# Antibody Variants against a CsbD-like Domain-Containing Protein

The target is a CsbD-like domain-containing protein, with the sequence: MNWDQVEGKWKEMSGNIKAKWGDLTDQELTELDGNREALEGKIQAKYGKTKEQAKQEVDDFLNGN

The starting antibody Fv, numbered sequentially along each chain: VH: EVQLQESGTELVKPGASVKISCKASGYTFTRYYMHWVKQRPEQGLEWIGYIYAKKGSTKYNEKFKVKATLTADQSSSTAYMQLNSLTSEDSAVYFCKRGPIGPDDIEYWGQGTTLTVSS VL: DIELTQSPSSLSASLGGKVTITCKASQDVRKELGWYQHKPGKGPRLLIHYTSRLQPGIPSRFRGSGSGRDYSFSISNLEGGDIATYYCLQDYYPYTFGGGTKLEIK

Here is the predicted structure of the unmutated complex.
Amino acid sequence: MNWDQVEGKWKEMSGNIKAKWGDLTDQELTELDGNREALEGKIQAKYGKTKEQAKQEVDDFLNGN
Amino acid sequence: EVQLQESGTELVKPGASVKISCKASGYTFTRYYMHWVKQRPEQGLEWIGYIYAKKGSTKYNEKFKVKATLTADQSSSTAYMQLNSLTSEDSAVYFCKRGPIGPDDIEYWGQGTTLTVSS
Amino acid sequence: DIELTQSPSSLSASLGGKVTITCKASQDVRKELGWYQHKPGKGPRLLIHYTSRLQPGIPSRFRGSGSGRDYSFSISNLEGGDIATYYCLQDYYPYTFGGGTKLEIK
């Protein structure tokens, strides 16, 4: 799966995103609106990850779906 | 380098409409939100809303939901804000901005567009 | 929308001194609160993101703290270049600026 596919069905995919990153609220997911850079930014802020770590976690999410 | 170039100063009559532009360069326009901010000396800064350029989806401050309409043109990397039914309360400096999208990101502001609504 | 009550509306302080500005939200903003500096003739500049996280290049004499509805911002070792108006902003839902604090240094 690539990010364009995830973004295109963001509402459907939001549950999977929240299951992976449980500290994200439903409101935050709605406001992200499928923006990958914004999701990575939230991962960095809420989980104390580097930019590279956040990018890798999103890549891993894509590979697992 | 990232730059946000706004349209020039506008002088308009009450009741009219105006469309302010914000041309973006130096980054991938479709990957970011473009925000609009109103600044008046006595009232300070007010957030108007944002647009996600890739989807055209918007979020508005409730105060501005009827007053402002945000659009974006991906082909020209330009965001627009239309203000309707202008009154003297709309006289302000209007900024576009690309806010930080993560902890290490830098935000960028346009130079501001001064709007004067005069009868 | 979430209201932010920023106090005080103006301050006057001495070079080398310290000032503290507060921002109270009408509801819990879950630490999604930042602080901006605005000087005439320039666009606003983000200083602090997510309550206490300094933006790159911002010196540590700028500090933020708080949680829930109650947040504060301080500037230590005041310099002439700190003359500006300062704003809090919440970006929890959707976005709101505080009323601003004008800082003068004498």

All structures and outcomes here are computed predictions, not measurements.

## Heavy-chain tyrosine 33 to isoleucine

The modelled interface deteriorates sharply, and the starting design remains the template. Heavy-chain Tyr33 hydrogen-bonds to the backbone of target Glu31 and Leu32 and lies against Asn35 and Ala38. With isoleucine, no reliable binding arrangement emerges, perhaps because this short, branched side chain cannot span the same surface.

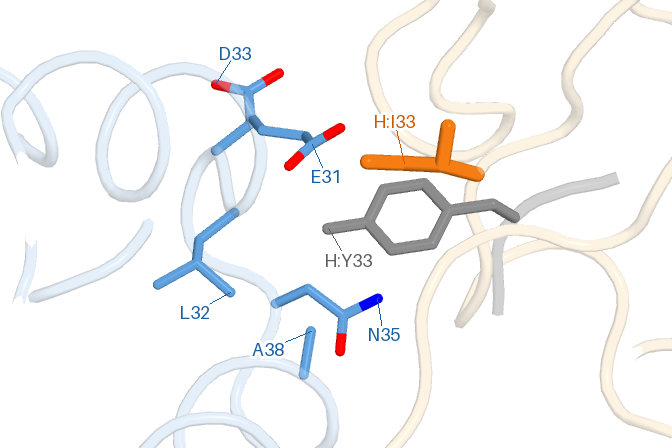
Heavy-chain tyrosine 33 (gray) to isoleucine (orange), with target residues Glu31, Leu32, Asn35 and Ala38 (blue). Here and below, any dashes link polar atoms that lie close in one sampled model; some don't hold up in repeat predictions, and the text doesn't count them.

## Heavy-chain tyrosine 33 to tryptophan

This swap is a predicted gain and enters the template. Tryptophan gives up the backbone hydrogen bonds but covers target Leu32 as well as Asn35 and Ala38, suggesting that a broad aromatic face suits this patch. Heavy-chain Tyr52 gains a hydrogen bond to target Asn35, while heavy-chain Lys54 and Lys55 lose some contact with target Glu7.

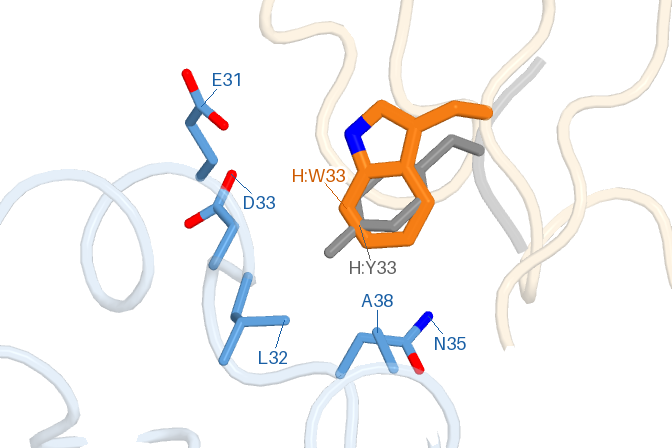
Heavy-chain tyrosine 33 to tryptophan, beside target Leu32, Asn35 and Ala38.

## Heavy-chain tyrosine 50 to phenylalanine, lysine 54 to proline and isoleucine 101 to valine

The variant falls far behind in the prediction and cannot be placed reliably. Proline removes a salt bridge to target Glu7, valine shortens the side chain resting on Glu37 and Ala38, and phenylalanine drops a hydroxyl near Glu31. Their separate effects are unknown.

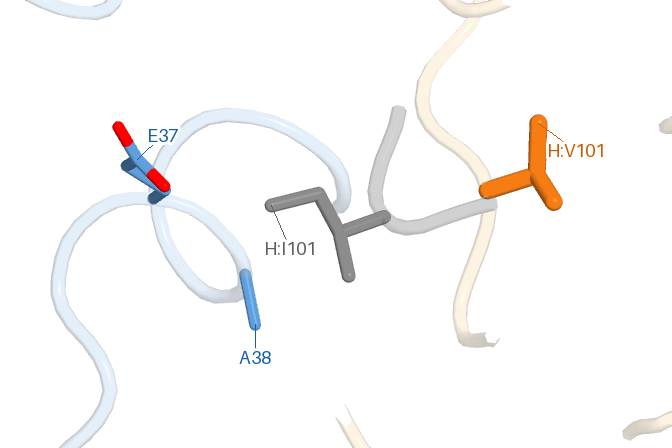
Heavy-chain isoleucine 101 to valine, overlaid on the template's pose beside target Glu37 and Ala38.

## Heavy-chain proline 103 to tyrosine; light-chain tyrosine 92 to aspartate

A predicted loss follows, so the template stands. The new heavy-chain tyrosine contacts target Gln44 and Ala45, leaving Gly41, which proline covered. The light-chain aspartate loses its predecessor's backbone hydrogen bond to target Gln27, and light-chain Arg53 releases the backbone of target Gln44.

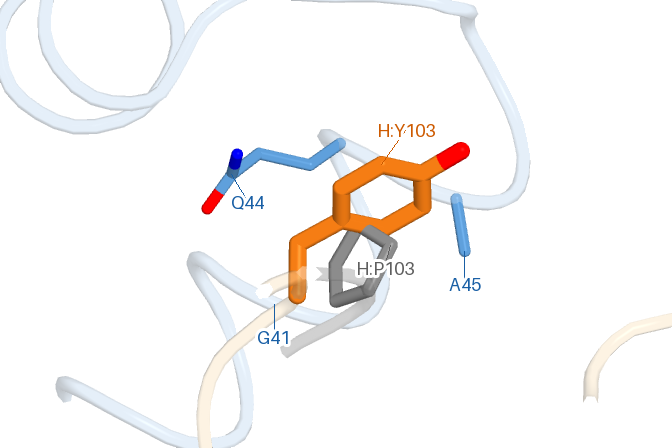
Heavy-chain proline 103 to tyrosine, near target Gly41, Gln44 and Ala45.

## Light-chain tyrosine 50 to aspartate and tyrosine 92 to aspartate

Predicted binding is essentially unchanged, and neither swap is kept. The aspartates largely give up the tyrosines' contacts with target Ala45, Lys46 and Gln27, and light-chain Glu32 loses its salt bridge to target Lys42. Heavy-chain Tyr50 now rests against target Glu31, which may partly compensate.

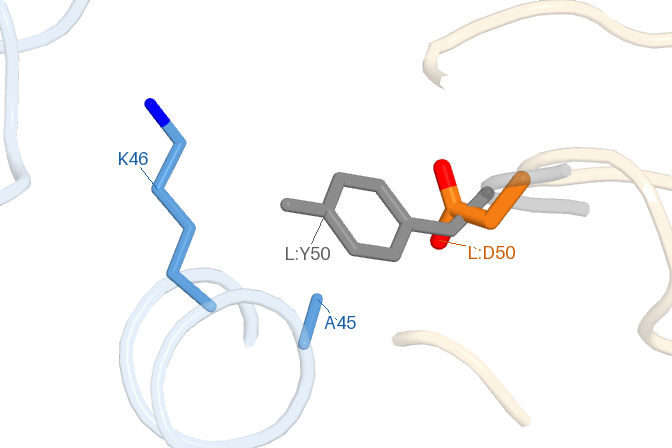
Light-chain tyrosine 50 to aspartate, near target Ala45 and Lys46.

## Heavy-chain isoleucine 101 to leucine; light-chain glutamate 32 to serine and tyrosine 92 to aspartate

This variant comes out ahead in the prediction and becomes the template. Leucine preserves the packing against target Glu37 and Ala38. Serine sacrifices the salt bridge to target Lys42 but removes a negative charge near Glu28, although the new aspartate puts another there. The contacts do not clearly explain the gain.

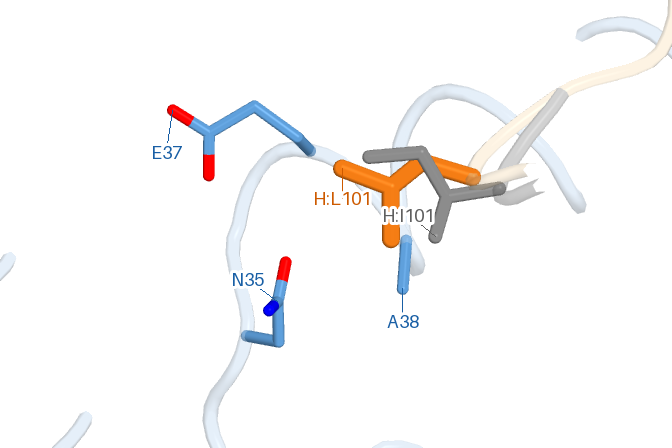
Heavy-chain isoleucine 101 to leucine, beside target Glu37 and Ala38.

## Light-chain arginine 30 to lysine and tyrosine 93 to proline

The modelled interface improves, and both swaps are carried forward. Lysine avoids the arginine's like-charge approach to target Lys46. Proline touches target Gln27, Glu28 and Glu31, where tyrosine reached only Gln27. Heavy-chain Trp33 now contacts target Glu31, hydrogen-bonding to its backbone, and light-chain Asp92 hydrogen-bonds to target Thr25. Closer fit and reduced repulsion may both contribute.

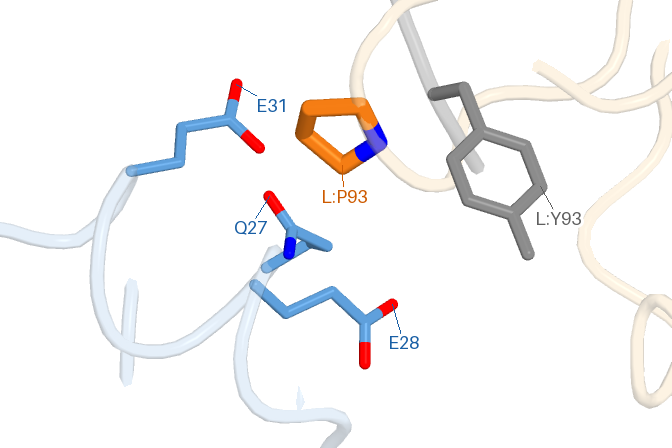
Light-chain tyrosine 93 to proline, beside target Gln27, Glu28 and Glu31.

## Heavy-chain aspartate 104 to lysine

The variant is expected to be a weaker binder and is set aside. Aspartate only grazes target Gln44, and lysine makes no lasting contact. Heavy-chain Pro103 and light-chain Arg53 actually gain contacts with target Ala45, so the loss has no evident structural explanation.

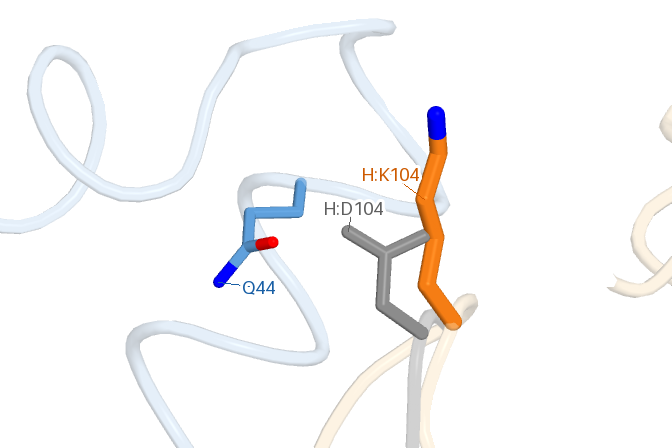
Heavy-chain aspartate 104 to lysine, near target Gln44.

## Heavy-chain tryptophan 33 to aspartate; light-chain tyrosine 95 to leucine

Together these swaps are predicted to diminish binding severely, leaving no credible pose. Both original rings pack against target Glu31 and hydrogen-bond to it. Removing them, while adding a negative charge beside that glutamate, plausibly undermines the centre of the interface.

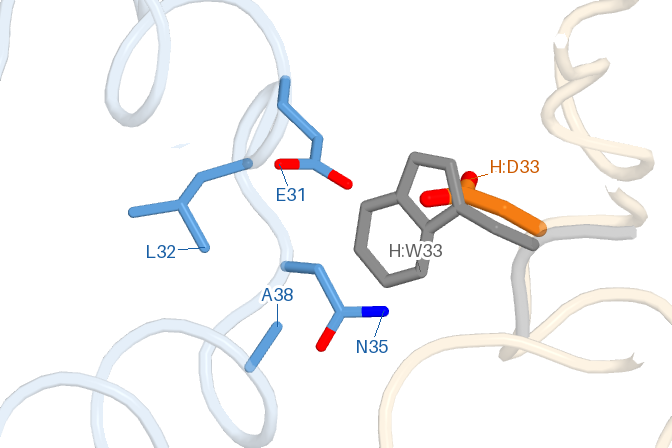
Heavy-chain tryptophan 33 to aspartate, overlaid on the template's pose near target Glu31, Leu32, Asn35 and Ala38.

## Heavy-chain arginine 31 to phenylalanine, tyrosine 52 to arginine and leucine 101 to aspartate

The predicted loss is large, and the variant's placement is uncertain. In the template, the arginine forms a salt bridge with target Glu37, the tyrosine covers Asp33 and Asn35, and the leucine covers Glu37 and Ala38. Replacing a favourable charge near Glu37 with a repulsive one may be part of the problem.

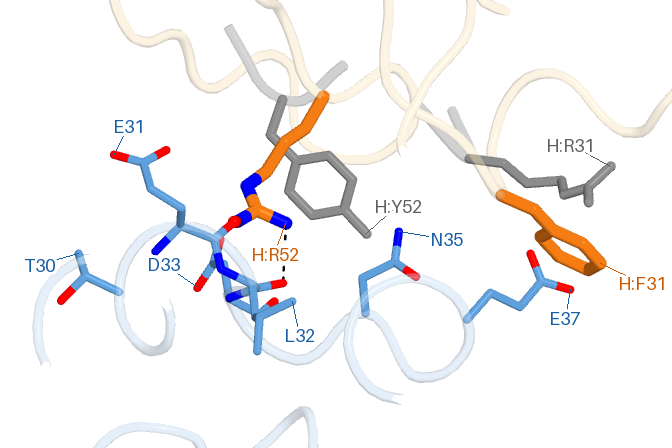
Heavy-chain tyrosine 52 to arginine and arginine 31 to phenylalanine, near target Asp33, Asn35 and Glu37.

## Light-chain serine 32 to arginine

This swap comes out behind in the prediction. Serine scarcely meets the target, whereas arginine brings positive charge close to target Lys42, a likely source of repulsion. Heavy-chain Trp33 and Tyr50 lose their hold on target Glu31, although heavy-chain Lys59 gains a salt bridge to it.

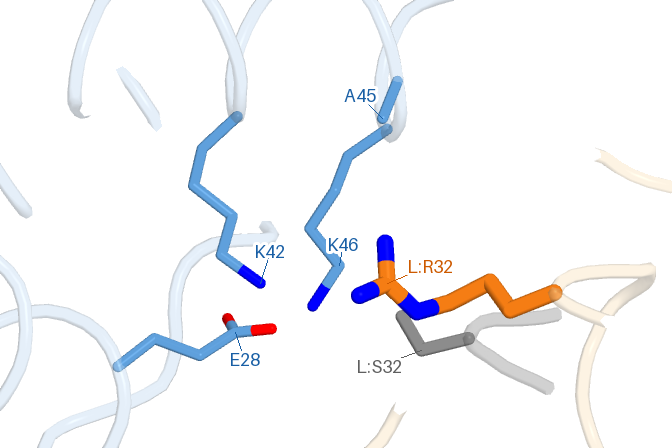
Light-chain serine 32 to arginine, near target Glu28, Lys42 and Lys46.

## Heavy-chain tryptophan 33 to isoleucine and tyrosine 52 to phenylalanine

A much weaker binder is expected. Isoleucine touches only target Glu31, leaving Leu32, Asn35 and Ala38 without tryptophan's cover. Phenylalanine loses the hydrogen bond to target Asn35 and merely brushes Asp33. The result agrees with the earlier isoleucine variant, although both swaps may contribute here.

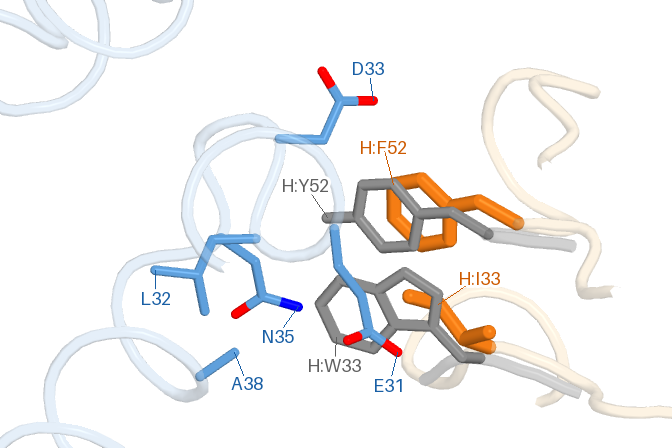
Heavy-chain tryptophan 33 to isoleucine and tyrosine 52 to phenylalanine, near target Glu31, Leu32, Asp33 and Asn35.

## Heavy-chain arginine 31 to isoleucine and tyrosine 50 to threonine; light-chain tyrosine 95 to histidine

The modelled interface deteriorates greatly, and the antibody adopts a different pose. Isoleucine lies against target Lys11 and Glu12, whereas arginine engaged Asn35 and Glu37. Neither tyrosine's replacement retains contact with target Glu31. Together, the original residues probably help fix the antibody's orientation.

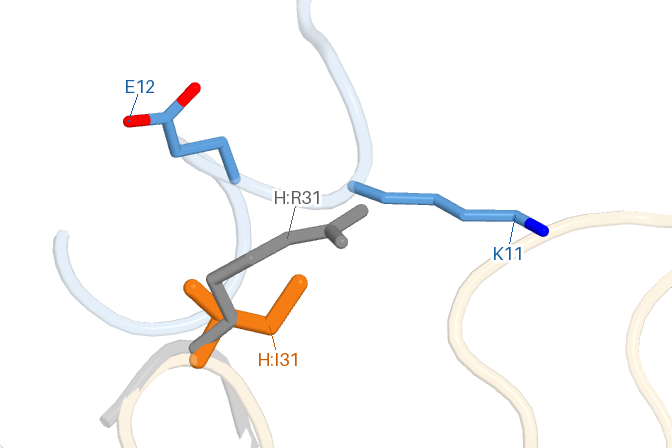
Heavy-chain arginine 31 to isoleucine, beside target Lys11 and Glu12, with the template overlaid on the new pose.

## Heavy-chain tyrosine 50 to phenylalanine, tyrosine 52 to arginine and glycine 102 to arginine

This combination brings a heavy predicted loss. Phenylalanine still touches target Glu31. Heavy-chain Arg52 forms salt bridges with target Glu7 and Asp33 but abandons Asn35. Heavy-chain Arg102 pairs with target Glu40 yet approaches the like-charged Lys51 and Lys55. Heavy-chain Trp33 also loses target Glu31, so the new salt bridges apparently cannot offset the disruption.

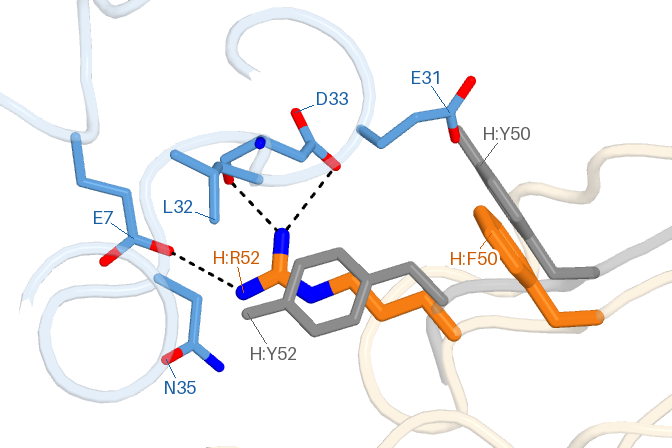
Heavy-chain tyrosine 52 to arginine and tyrosine 50 to phenylalanine, near target Glu7, Glu31, Asp33 and Asn35.

## Heavy-chain proline 103 to tyrosine

Alone, this swap is predicted to diminish binding markedly. Proline fits against target Gly41 and Gln44, while tyrosine only skims Gln44. Packing is also lost between light-chain Pro93 and target Gln27, and between light-chain Tyr95 and target Glu31. Proline's compact ring probably suits the flat spot that glycine leaves on the target helix.

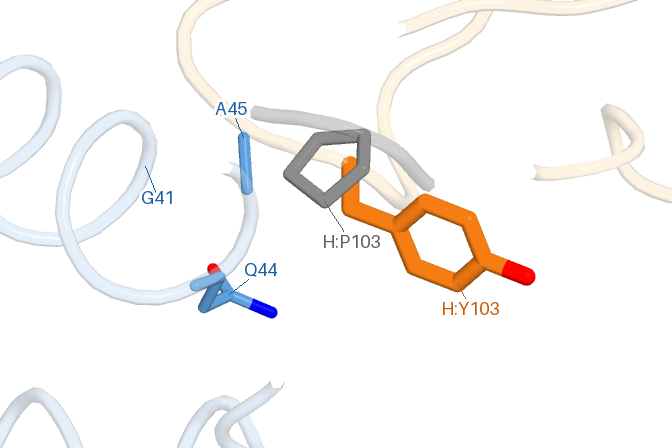
Heavy-chain proline 103 to tyrosine, near target Gly41, Gln44 and Ala45.

## Heavy-chain proline 103 to glutamate; light-chain tyrosine 50 to glutamate and aspartate 92 to asparagine

The prediction puts this variant far behind. Heavy-chain Glu103 keeps target Gln44 but loses Gly41. Light-chain Glu50 largely withdraws from target Ala45 and Lys46, and light-chain Asn92 loses the hydrogen bond to target Thr25. Aromatic packing against target Glu31 also recedes, and no single swap can be blamed.

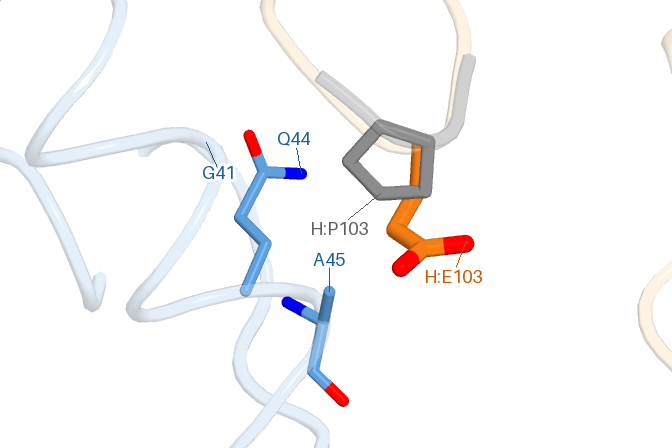
Heavy-chain proline 103 to glutamate, near target Gly41, Gln44 and Ala45.

## Heavy-chain lysine 54 to proline and glycine 102 to serine

A large predicted loss results, with no dependable pose. Proline removes the salt bridge to target Glu7 and may distort its loop, while serine adds bulk where glycine passes near target Gly41. Either could be responsible.

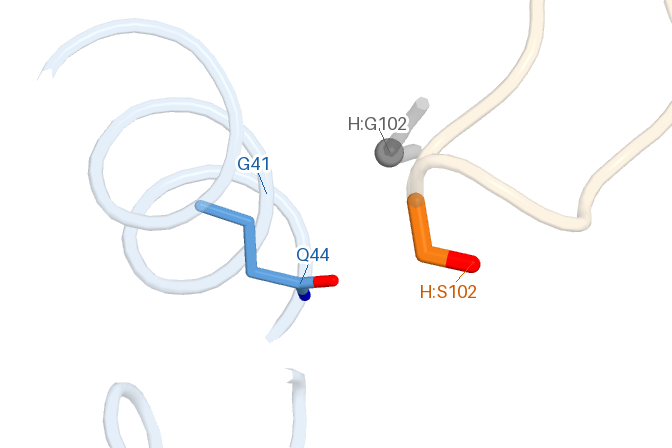
Heavy-chain glycine 102 to serine, overlaid on the template's pose near target Gly41 and Gln44.

## The final design and the target's preferences

The best design carries heavy-chain Trp33 and Leu101 with light-chain Lys30, Ser32, Asp92 and Pro93. It is expected to be a much stronger binder than the starting antibody, and its interface is modelled with confidence.

Its sequence is: VH: EVQLQESGTELVKPGASVKISCKASGYTFTRYWMHWVKQRPEQGLEWIGYIYAKKGSTKYNEKFKVKATLTADQSSSTAYMQLNSLTSEDSAVYFCKRGPLGPDDIEYWGQGTTLTVSS VL: DIELTQSPSSLSASLGGKVTITCKASQDVKKSLGWYQHKPGKGPRLLIHYTSRLQPGIPSRFRGSGSGRDYSFSISNLEGGDIATYYCLQDDPPYTFGGGTKLEIK

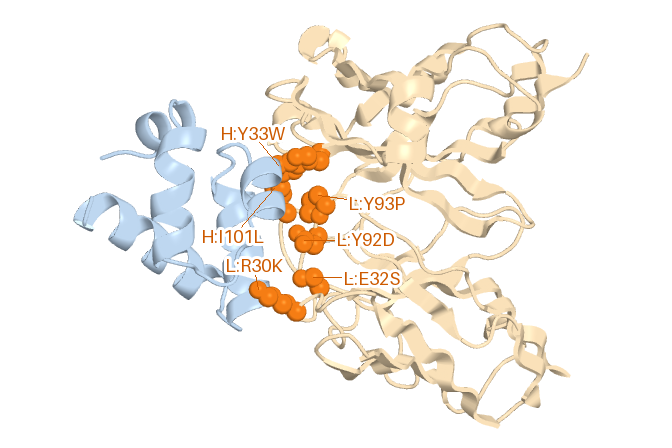
The final complex, with the target pale blue, the antibody pale orange and changed side chains as orange spheres.

The predictions favour a large aromatic at heavy-chain position 33, best of all tryptophan, covering target Glu31, Leu32, Asn35 and Ala38. They also favour compact proline at heavy-chain position 103, against target Gly41 and Gln44.

Other preferences rest on combined swaps and are less certain. Heavy-chain Tyr50, light-chain Tyr95 and light-chain Pro93 gather around target Glu31, while heavy-chain Tyr52 holds target Asn35. Positive side chains meet the target's acids: heavy-chain Arg31 at Glu37, and heavy-chain Lys54 and Lys55 around Glu7 and Asp33. Heavy-chain Leu101 supplies nonpolar packing against target Glu37 and Ala38.

The predictions disfavour smaller, non-aromatic residues at heavy-chain position 33, lysine at heavy-chain position 104 and arginine at light-chain position 32, near target Lys42. Above all, they favour preserving the close packing around target Glu31 and Asn35 over trading it for new salt bridges.